# Editing a minibinder against a YigZ family protein, one variant at a time

The target is a YigZ family protein from Anaerolineae, and the binder is a 74-residue minibinder.

Target sequence: MTGYLIPTNACTVKYEIAKSRFIATLLYVESVDDVQRELARIRAEMSTASHHVYAFRIGYDTVTEGMSDDGEPSGTAGPPVLAILRGSKLGDTLIIVTRYFGGTKLGTGGLVRAYSEAARQALAAAKTTEKIEKTQLEMVFSYSLYERIKRLIAEHTGEIDDEQFTEQVRVTATFPTARLAEFQDDLQELTAGQVTPNILGDST

Starting binder, the first working design: MKKIKVKDDKELYLLLDELSLEAYKKYKENKSSSTAKFKLIVENSKGETYYVTVGFKPFDDNNGYKFSTIEKLQ

This is the structural model for those sequences.
Amino acid sequence: MTGYLIPTNACTVKYEIAKSRFIATLLYVESVDDVQRELARIRAEMSTASHHVYAFRIGYDTVTEGMSDDGEPSGTAGPPVLAILRGSKLGDTLIIVTRYFGGTKLGTGGLVRAYSEAARQALAAAKTTEKIEKTQLEMVFSYSLYERIKRLIAEHTGEIDDEQFTEQVRVTATFPTARLAEFQDDLQELTAGQVTPNILGDST
Amino acid sequence: MKKIKVKDDKELYLLLDELSLEAYKKYKENKSSSTAKFKLIVENSKGETYYVTVGFKPFDDNNGYKFSTIEKLQ
């Protein structure tokens, strides 16, 4: 298996200590835009809360992480939540820990422990599944190769996204990233090196 | 580009956290310009290398977020 774990559903857990309430919301996110949208929603729903602390991890081959203390003392909230998320190996995940201050100070160590525990409880409640990282390729070739390349794509679990039939055939197909090297080797053998696919997206 | 060696993931994460805090500090000092970003190559003790960007992005009136993007190099 060549994927990574993601949450299958949103979950919310409540945790109370020293009269403060911590509400951890765990969400599936595919992008920073998703993070911003979910944060805006949670802030509106819990508008009287003291803080909306968060951390996220998105992606597999290229991982984007972020976190915020959202007004808690620096390093006492966001970093603990991110550390818990990093240790879980869960991707495409946002954890928002919303705090309603209860009148009793927790101190720096107490905050770290509270935010960590809230994040741990959200992860324990989460159901997960495997997501397979995928790469999109573009290939241009003569009509004589069409059926053989199409079969090769299918043999490597590729899915054709687009086909254009002009002077040559242009095919865009998406593959599990782990199958890419084998596909490219087989394509080179099949075509005697005459077809070199282009990787679409964020490649350098 | 700066290249830094780390022992393991623990040291990597400490480095990322330190650099993201520094980016936040630079953002606060220079409010009228782009977010400070650090770009570096990190190598661990197993010889694995990563292209890393670390920074701070403003989000709204309350604050922004510290971020890192980690790309495994092959």

The structures and binding effects described here are all computed predictions; none of them has been measured.

## 1. Tyr13→Met/Leu16→Tyr

Does Tyr13→Met/Leu16→Tyr affect how the binder binds the target? Both residues sit on the binder's first helix. Tyr13 packs against the target's Arg86, while Leu16 only grazes Glu65 and Arg86.

It seems to: predicted binding weakens by a wide margin, and the working design stays as it is. The model gives no trustworthy placement for the new side chains. One likely factor is the lost ring at 13, since an aromatic face sits well against arginine, but the two edits can't be separated.

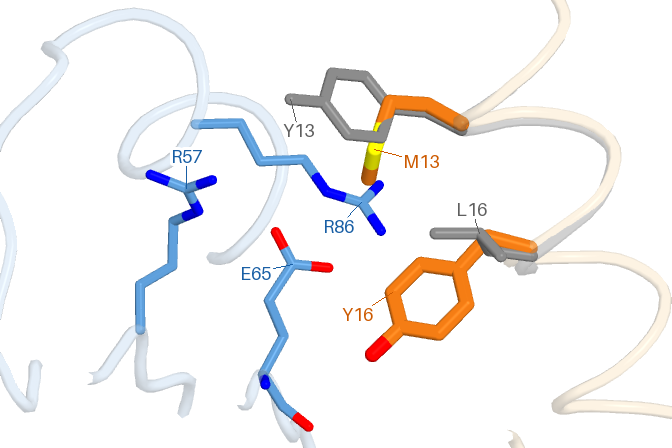
Close-up of Tyr13→Met/Leu16→Tyr near target residues Arg57, Glu65 and Arg86, with old side chains gray, new ones orange and the target's blue. Dashes in these pictures mark polar contacts in a single prediction; the text goes by what most predictions agree on, which may be fewer bonds.

## 2. Asp17→Phe

Does binding survive Asp17→Phe intact? Asp17 lies one helical turn after Tyr13 and forms a salt bridge with the target's Arg86.

Yes, and it is predicted to improve plainly, so Phe17 joins the working design. The new ring packs on the target's Met67 and Pro79. Elsewhere, the backbone pairing between the binder's Lys72 and the target's Asp61 disappears. Greasy contact with Met67 and Pro79 probably outweighs the lost salt bridge.

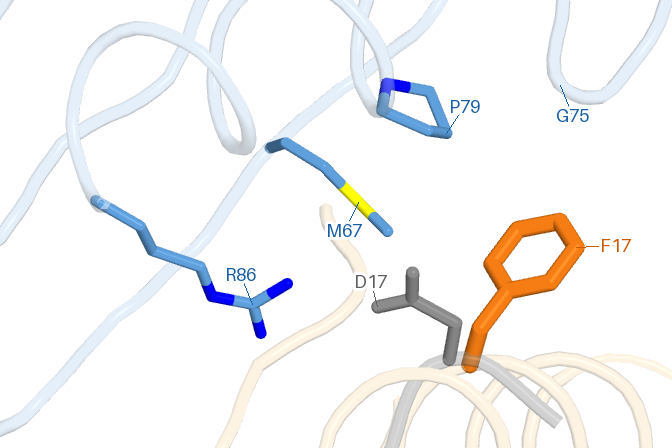
Close-up of Asp17→Phe near target residues Met67, Gly75, Pro79 and Arg86.

## 3. Leu16→Ile/Asn63→Phe/Ser68→Tyr

How does binding shift, if at all, with Leu16→Ile/Asn63→Phe/Ser68→Tyr? Leu16 still makes only light contact with Glu65 and Arg86. On the binder's fourth strand, Asn63 brushes the target's Arg43 and Asp70, and Ser68 pairs backbone to backbone with Glu65.

It shifts sharply downward in the prediction, and none of the edits is kept. No reliable pose shows where the new side chains go. Two small or modest polar residues become bulky aromatics, which may crowd the strand, though the blame can't be divided among the three edits.

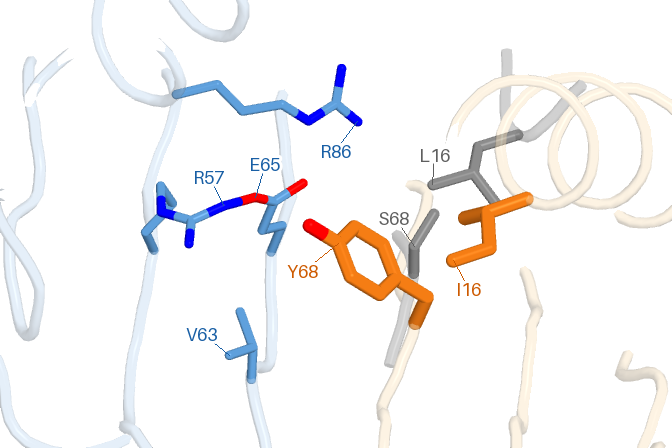
Close-up of Leu16→Ile and Ser68→Tyr near target residues Arg57, Val63, Glu65 and Arg86.

## 4. Gly64→His/Tyr65→Asn

Does Gly64→His/Tyr65→Asn change how the binder binds the target? These are neighbors on the fourth strand. The backbone of Gly64 hydrogen-bonds to the target's Ser68, and Tyr65 packs among Val32, Tyr54 and Phe56.

It seems to: binding is predicted to weaken greatly, and the working design is unchanged. The new contacts can't be read with confidence. Asparagine offers neither a ring nor much greasy surface to Val32, Tyr54 and Phe56, a plausible part of the loss; histidine's added bulk at 64 may be another.

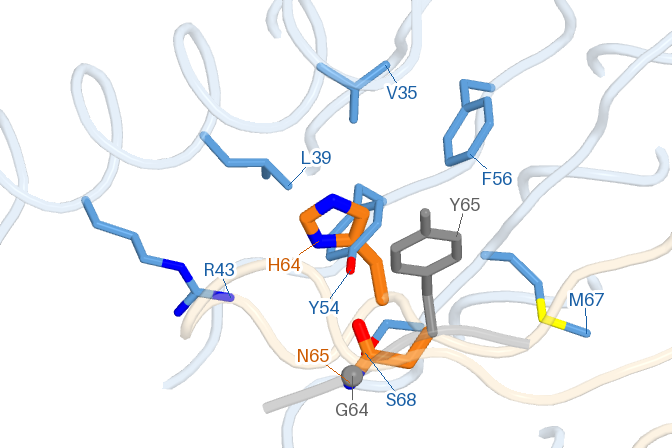
Close-up of Gly64→His/Tyr65→Asn near target residues including Arg43, Tyr54, Phe56 and Ser68, laid onto the earlier design's pose.

## 5. Leu16→Asn

Does binding survive Leu16→Asn intact? This edit stands alone, at the helix position that lightly touches the target's Glu65 and Arg86.

No, it is predicted to weaken severely, and Leu16 stays. The variant has no dependable pose to compare. Asparagine is polar where leucine is greasy, which may be the problem, but such slight contacts don't explain so large a loss.

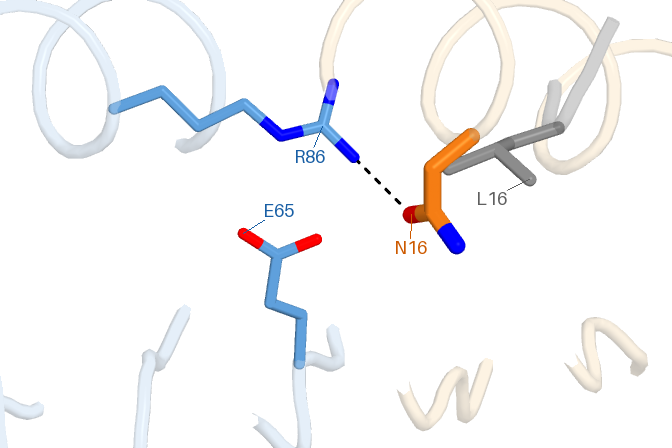
Close-up of Leu16→Asn near target residues Glu65 and Arg86.

## 6. Leu16→Lys/Lys72→Leu

How does binding shift, if at all, with Leu16→Lys/Lys72→Leu? Leu16 skims Glu65 and Arg86. Lys72, late in the fourth strand, now makes only passing contact with the target's Asp61.

It shifts far downward by prediction, and both edits are dropped. The model is too unsure of the complex to show new contacts. The pair places a positive charge near Arg86 and removes one near Asp61, and either change could be unfavorable; the variant doesn't say which matters.

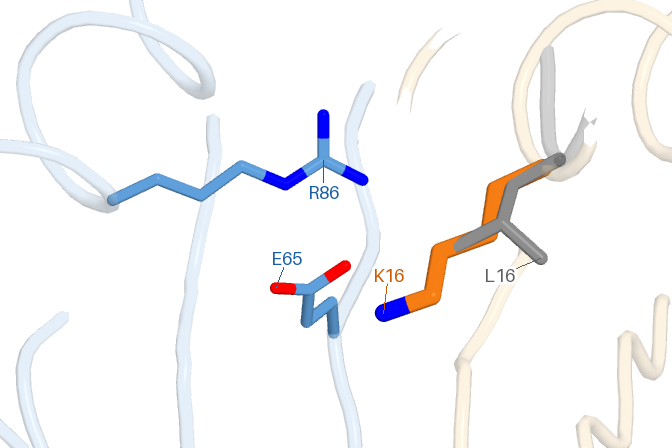
Close-up of Leu16→Lys near target residues Glu65 and Arg86, laid onto the earlier design's pose.

## 7. Tyr65→Asp/Lys66→Leu/Ile70→Met

Does Tyr65→Asp/Lys66→Leu/Ile70→Met affect binding to the target? All three residues are on the fourth strand. Tyr65 packs on Val32, Tyr54 and Phe56; Lys66 packs on Met67 and pairs with its backbone; Ile70 pairs through its backbone with Val63.

It seems to: the prediction is much weaker binding, and the working design carries on unaltered. No clear pose emerges. A charged aspartate fits poorly with the greasy and aromatic surroundings of position 65, a likely contributor, although the other two edits may also cost something.

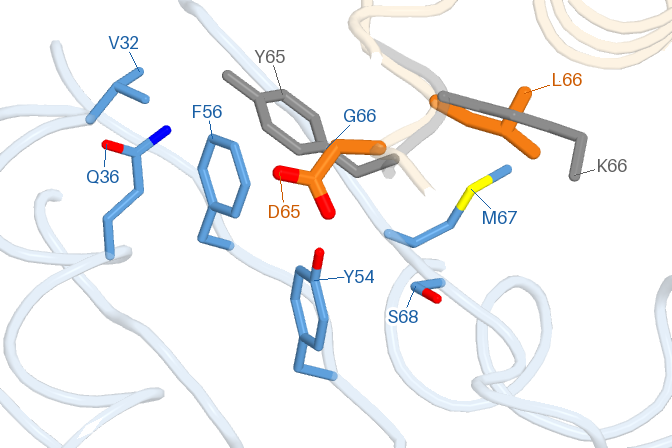
Close-up of Tyr65→Asp/Lys66→Leu near target residues including Val32, Tyr54, Phe56 and Met67, laid onto the earlier design's pose.

## 8. Phe59→Arg/Phe67→Gly/Ile70→Leu

Does binding come through Phe59→Arg/Phe67→Gly/Ile70→Leu intact? Phe59, on the binder's third strand, packs on the target's Gln36. Phe67 lightly meets Glu65 and Gly66, and Ile70 keeps its backbone pairing with Val63.

No, predicted binding drops heavily, and the edits are set aside. The new arrangement can't be placed reliably. Two aromatic rings vanish at once, so lost greasy surface is a reasonable suspect, with no way to apportion it.

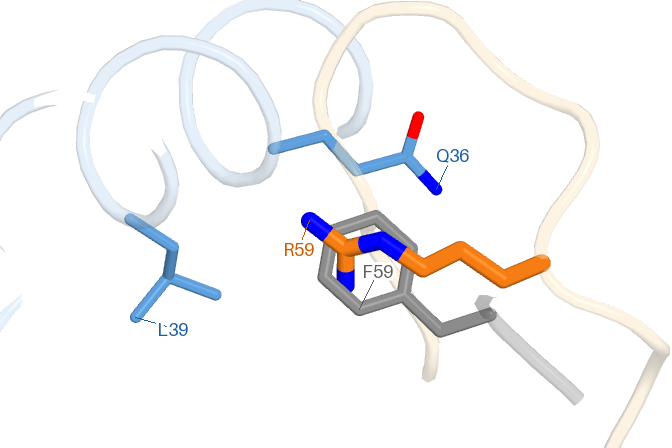
Close-up of Phe59→Arg near target residues Gln36 and Leu39, laid onto the earlier design's pose.

## 9. Phe67→Leu/Ile70→Val

What shift in binding, if any, comes with Phe67→Leu/Ile70→Val? Phe67 has slight contact with the target's Glu65 and Gly66, while Ile70 pairs backbone to backbone with Val63.

The predicted shift is downward and large, so the working design keeps both original residues. There is no firm pose to inspect. Both replacements remain greasy but are smaller, so lost bulk may matter; the contacts themselves don't explain the size of the drop.

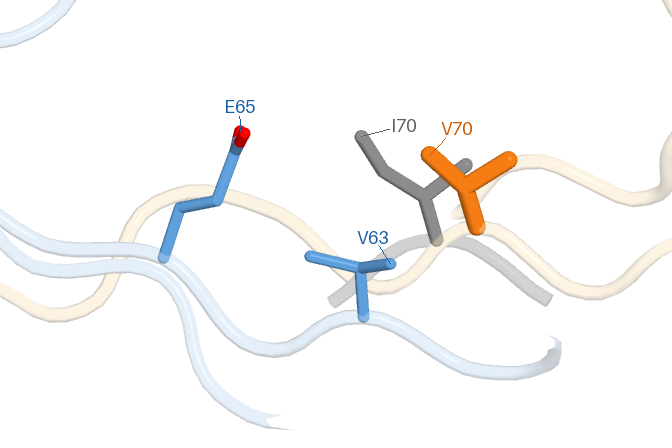
Close-up of Ile70→Val near target residues Val63 and Glu65.

## 10. Tyr13→Asp

Does Tyr13→Asp, on its own, alter how the binder binds the target? Tyr13 packs on the target's Arg86.

It appears to: binding is predicted to weaken dramatically, and Tyr13 remains. Here the new contacts are visible. Asp13 forms a salt bridge with Arg86, and Phe17 gains contact with Gly75, while the binder's Glu71 loses its packing on Thr62. The new salt bridge apparently doesn't repay the loss of the tyrosine ring.

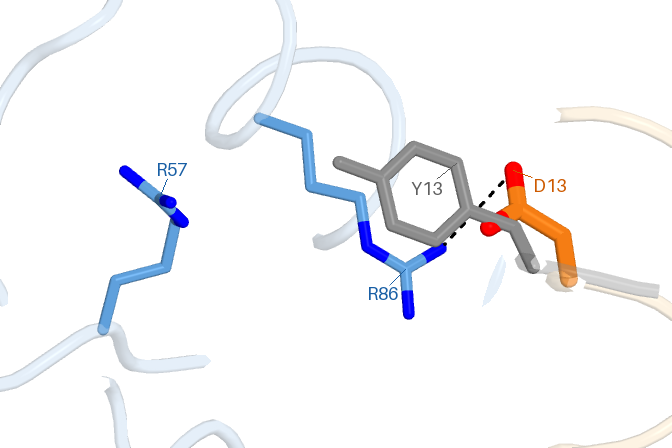
Close-up of Tyr13→Asp near target residues Arg57 and Arg86.

## 11. Leu16→Met/Glu71→Arg/Lys72→Leu

Does binding survive Leu16→Met/Glu71→Arg/Lys72→Leu intact? Leu16 lightly touches Glu65 and Arg86, Glu71 packs on the target's Thr62, and Lys72 barely reaches Asp61.

No, a severe weakening is predicted, and nothing is carried forward. Yet each new residue keeps the same target contacts as the old one. The contacts therefore don't explain the result, and three edits together leave the cause open.

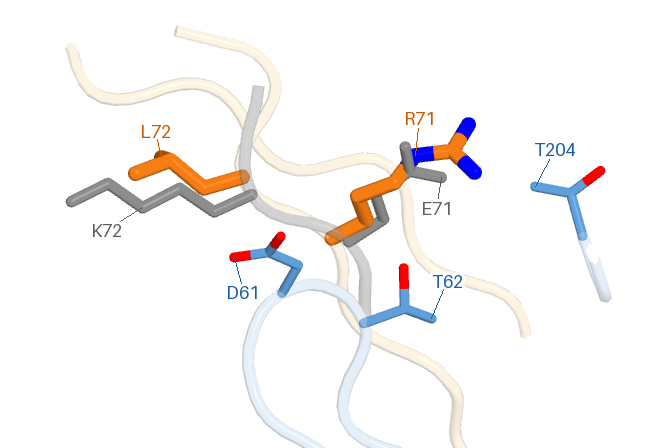
Close-up of Glu71→Arg/Lys72→Leu near target residues Asp61, Thr62 and Thr204.

## 12. Glu29→Lys/Ser68→Ala

How does binding shift, if at all, with Glu29→Lys/Ser68→Ala? Glu29, on the first helix, has no steady contact with the target. Ser68 pairs through its backbone with Glu65.

It shifts plainly upward in the prediction, and both edits enter the working design. Ala68 keeps the backbone pairing, Lys29 still has no steady contact, and Phe17 now also packs on Gly75. Alanine is small enough to leave the strand pairing undisturbed, but which edit brings the gain is unknown.

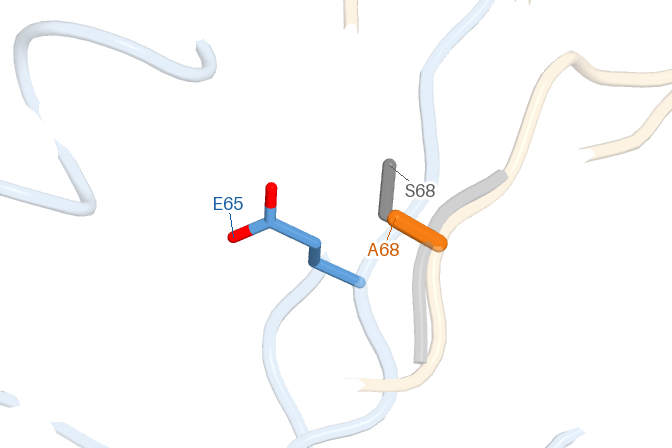
Close-up of Ser68→Ala near target residue Glu65.

## 13. Tyr13→Arg/Leu16→Met

Does Tyr13→Arg/Leu16→Met make a difference to binding? Tyr13 rests on the target's Arg86, and Leu16 touches Glu65 and Arg86 only faintly.

It seems to: predicted binding falls steeply, and the working design stands. The pose is too uncertain to reveal new contacts. Arginine lacks tyrosine's ring and brings a positive charge toward another arginine, a probable handicap, though Met16 may share in the loss.

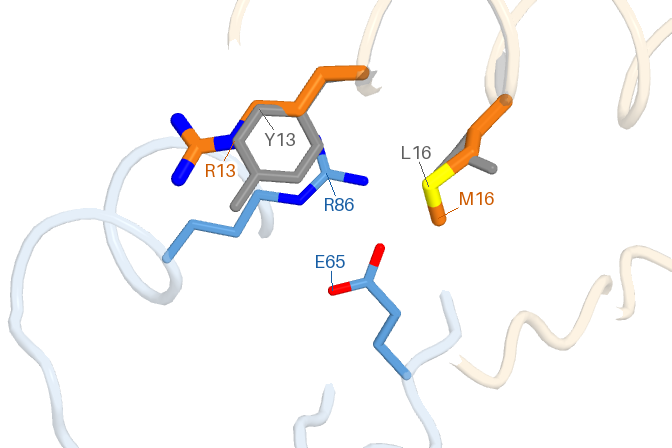
Close-up of Tyr13→Arg/Leu16→Met near target residues Glu65 and Arg86, laid onto the earlier design's pose.

## 14. Lys5→Asn/Phe17→Tyr/Tyr65→Phe

Does binding hold up under Lys5→Asn/Phe17→Tyr/Tyr65→Phe? Lys5, on the first strand, has no steady target contact. Phe17 packs on Met67, Gly75 and Pro79, and Tyr65 on Val32, Tyr54 and Phe56.

Yes, and it is predicted to improve plainly; all three edits are adopted. Tyr17 keeps Met67 and Pro79 but loses Gly75, Phe65 keeps all its partners, and the binder's Lys57 now packs on Val32. Both exchanges preserve an aromatic ring, which probably preserves the packing, but this variant alone can't assign the gain.

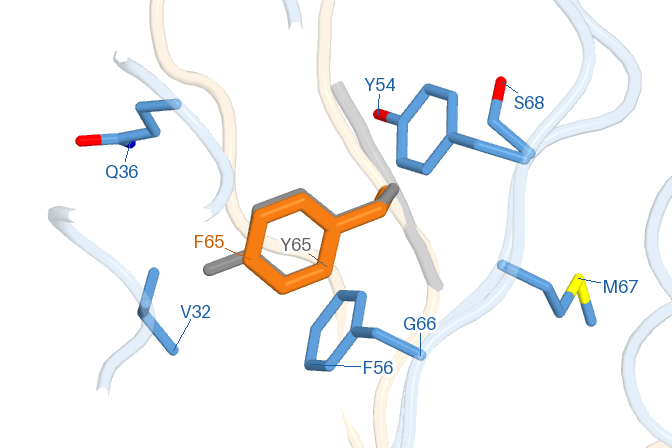
Close-up of Tyr65→Phe near target residues including Val32, Tyr54, Phe56 and Met67.

## 15. Tyr17→Phe

Which way does binding shift, if at all, with Tyr17→Phe? This reverses one of the edits just adopted, leaving Asn5 and Phe65 in place. Tyr17 packs on the target's Met67 and Pro79.

It shifts plainly downward by prediction, so Tyr17 stays. Phe17 packs on the same two residues. The only chemical difference is tyrosine's hydroxyl, which seems to help in this setting, though the contacts don't show how.

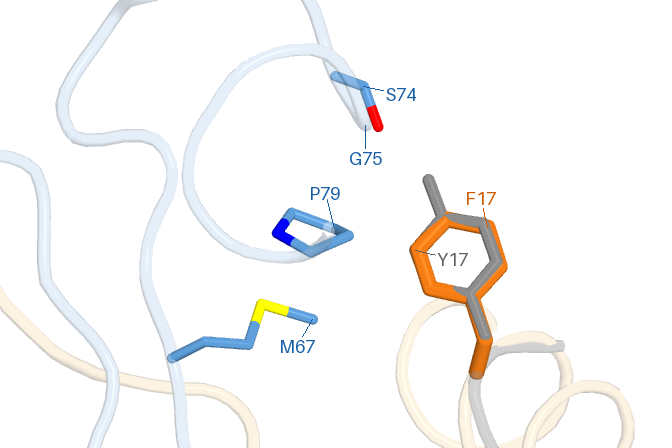
Close-up of Tyr17→Phe near target residues Met67, Ser74, Gly75 and Pro79.

## 16. Phe65→Asp

Does Phe65→Asp affect how the binder binds the target? Phe65 packs on Val32, Tyr54 and Phe56, and this time nothing else changes.

It seems to: a very large weakening is predicted, and Phe65 is retained. No settled pose is available for Asp65. Swapping a greasy ring for a negative charge beside these residues is the likely reason.

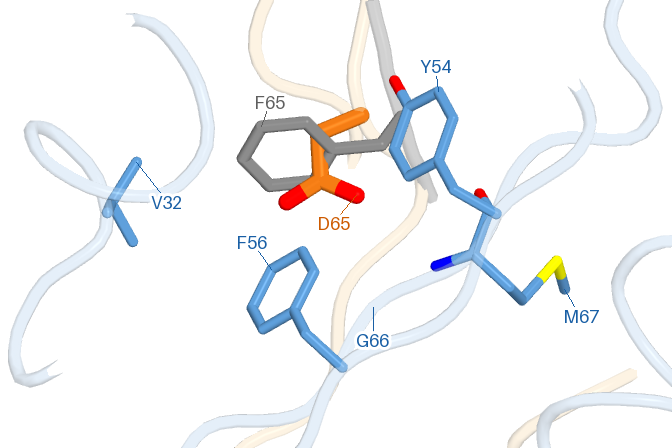
Close-up of Phe65→Asp near target residues including Val32, Tyr54, Phe56 and Met67, laid onto the earlier design's pose.

## The design that comes out ahead

The best design is the one adopted in variant 14. It carries Lys5→Asn, Asp17→Tyr, Glu29→Lys, Tyr65→Phe and Ser68→Ala, and its predicted binding is far better than the starting design's.

Final binder: MKKINVKDDKELYLLLYELSLEAYKKYKKNKSSSTAKFKLIVENSKGETYYVTVGFKPFDDNNGFKFATIEKLQ

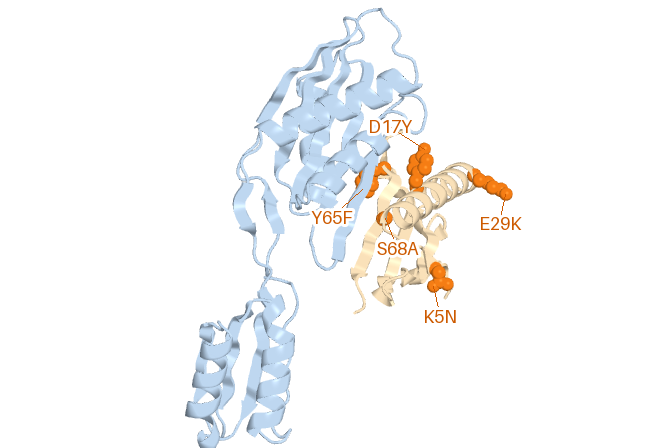
The whole final complex, with the target pale blue, the binder pale orange and the side chains that differ from the start shown as orange spheres.

## What this target wants from a binder

The predictions favor a binder that meets this target with aromatic rings on one helix and a well-paired strand beside it. At position 13 they favor tyrosine against Arg86: aspartate fails alone, even with a salt bridge, while methionine and arginine fail in company. At 17, a ring over Met67 and Pro79 beats aspartate, and tyrosine beats phenylalanine in the final setting.

Position 65 calls for an aromatic residue among Val32, Tyr54 and Phe56. Aspartate fails there alone, and asparagine fails alongside another edit. At 68, small alanine is compatible with the backbone pairing to Glu65; tyrosine appears only in a losing combination.

Leucine at 16 is best left alone. Asparagine fails by itself, and every other replacement fails in company, for reasons the light contacts don't reveal. Caution also suits Phe59, Gly64, Lys66, Phe67, Ile70 and Lys72, whose changes occur only in losing combinations, so their separate effects remain unknown. Above all, the predictions advise against putting polar or charged side chains where a ring packs on the target, even when a new salt bridge looks attractive.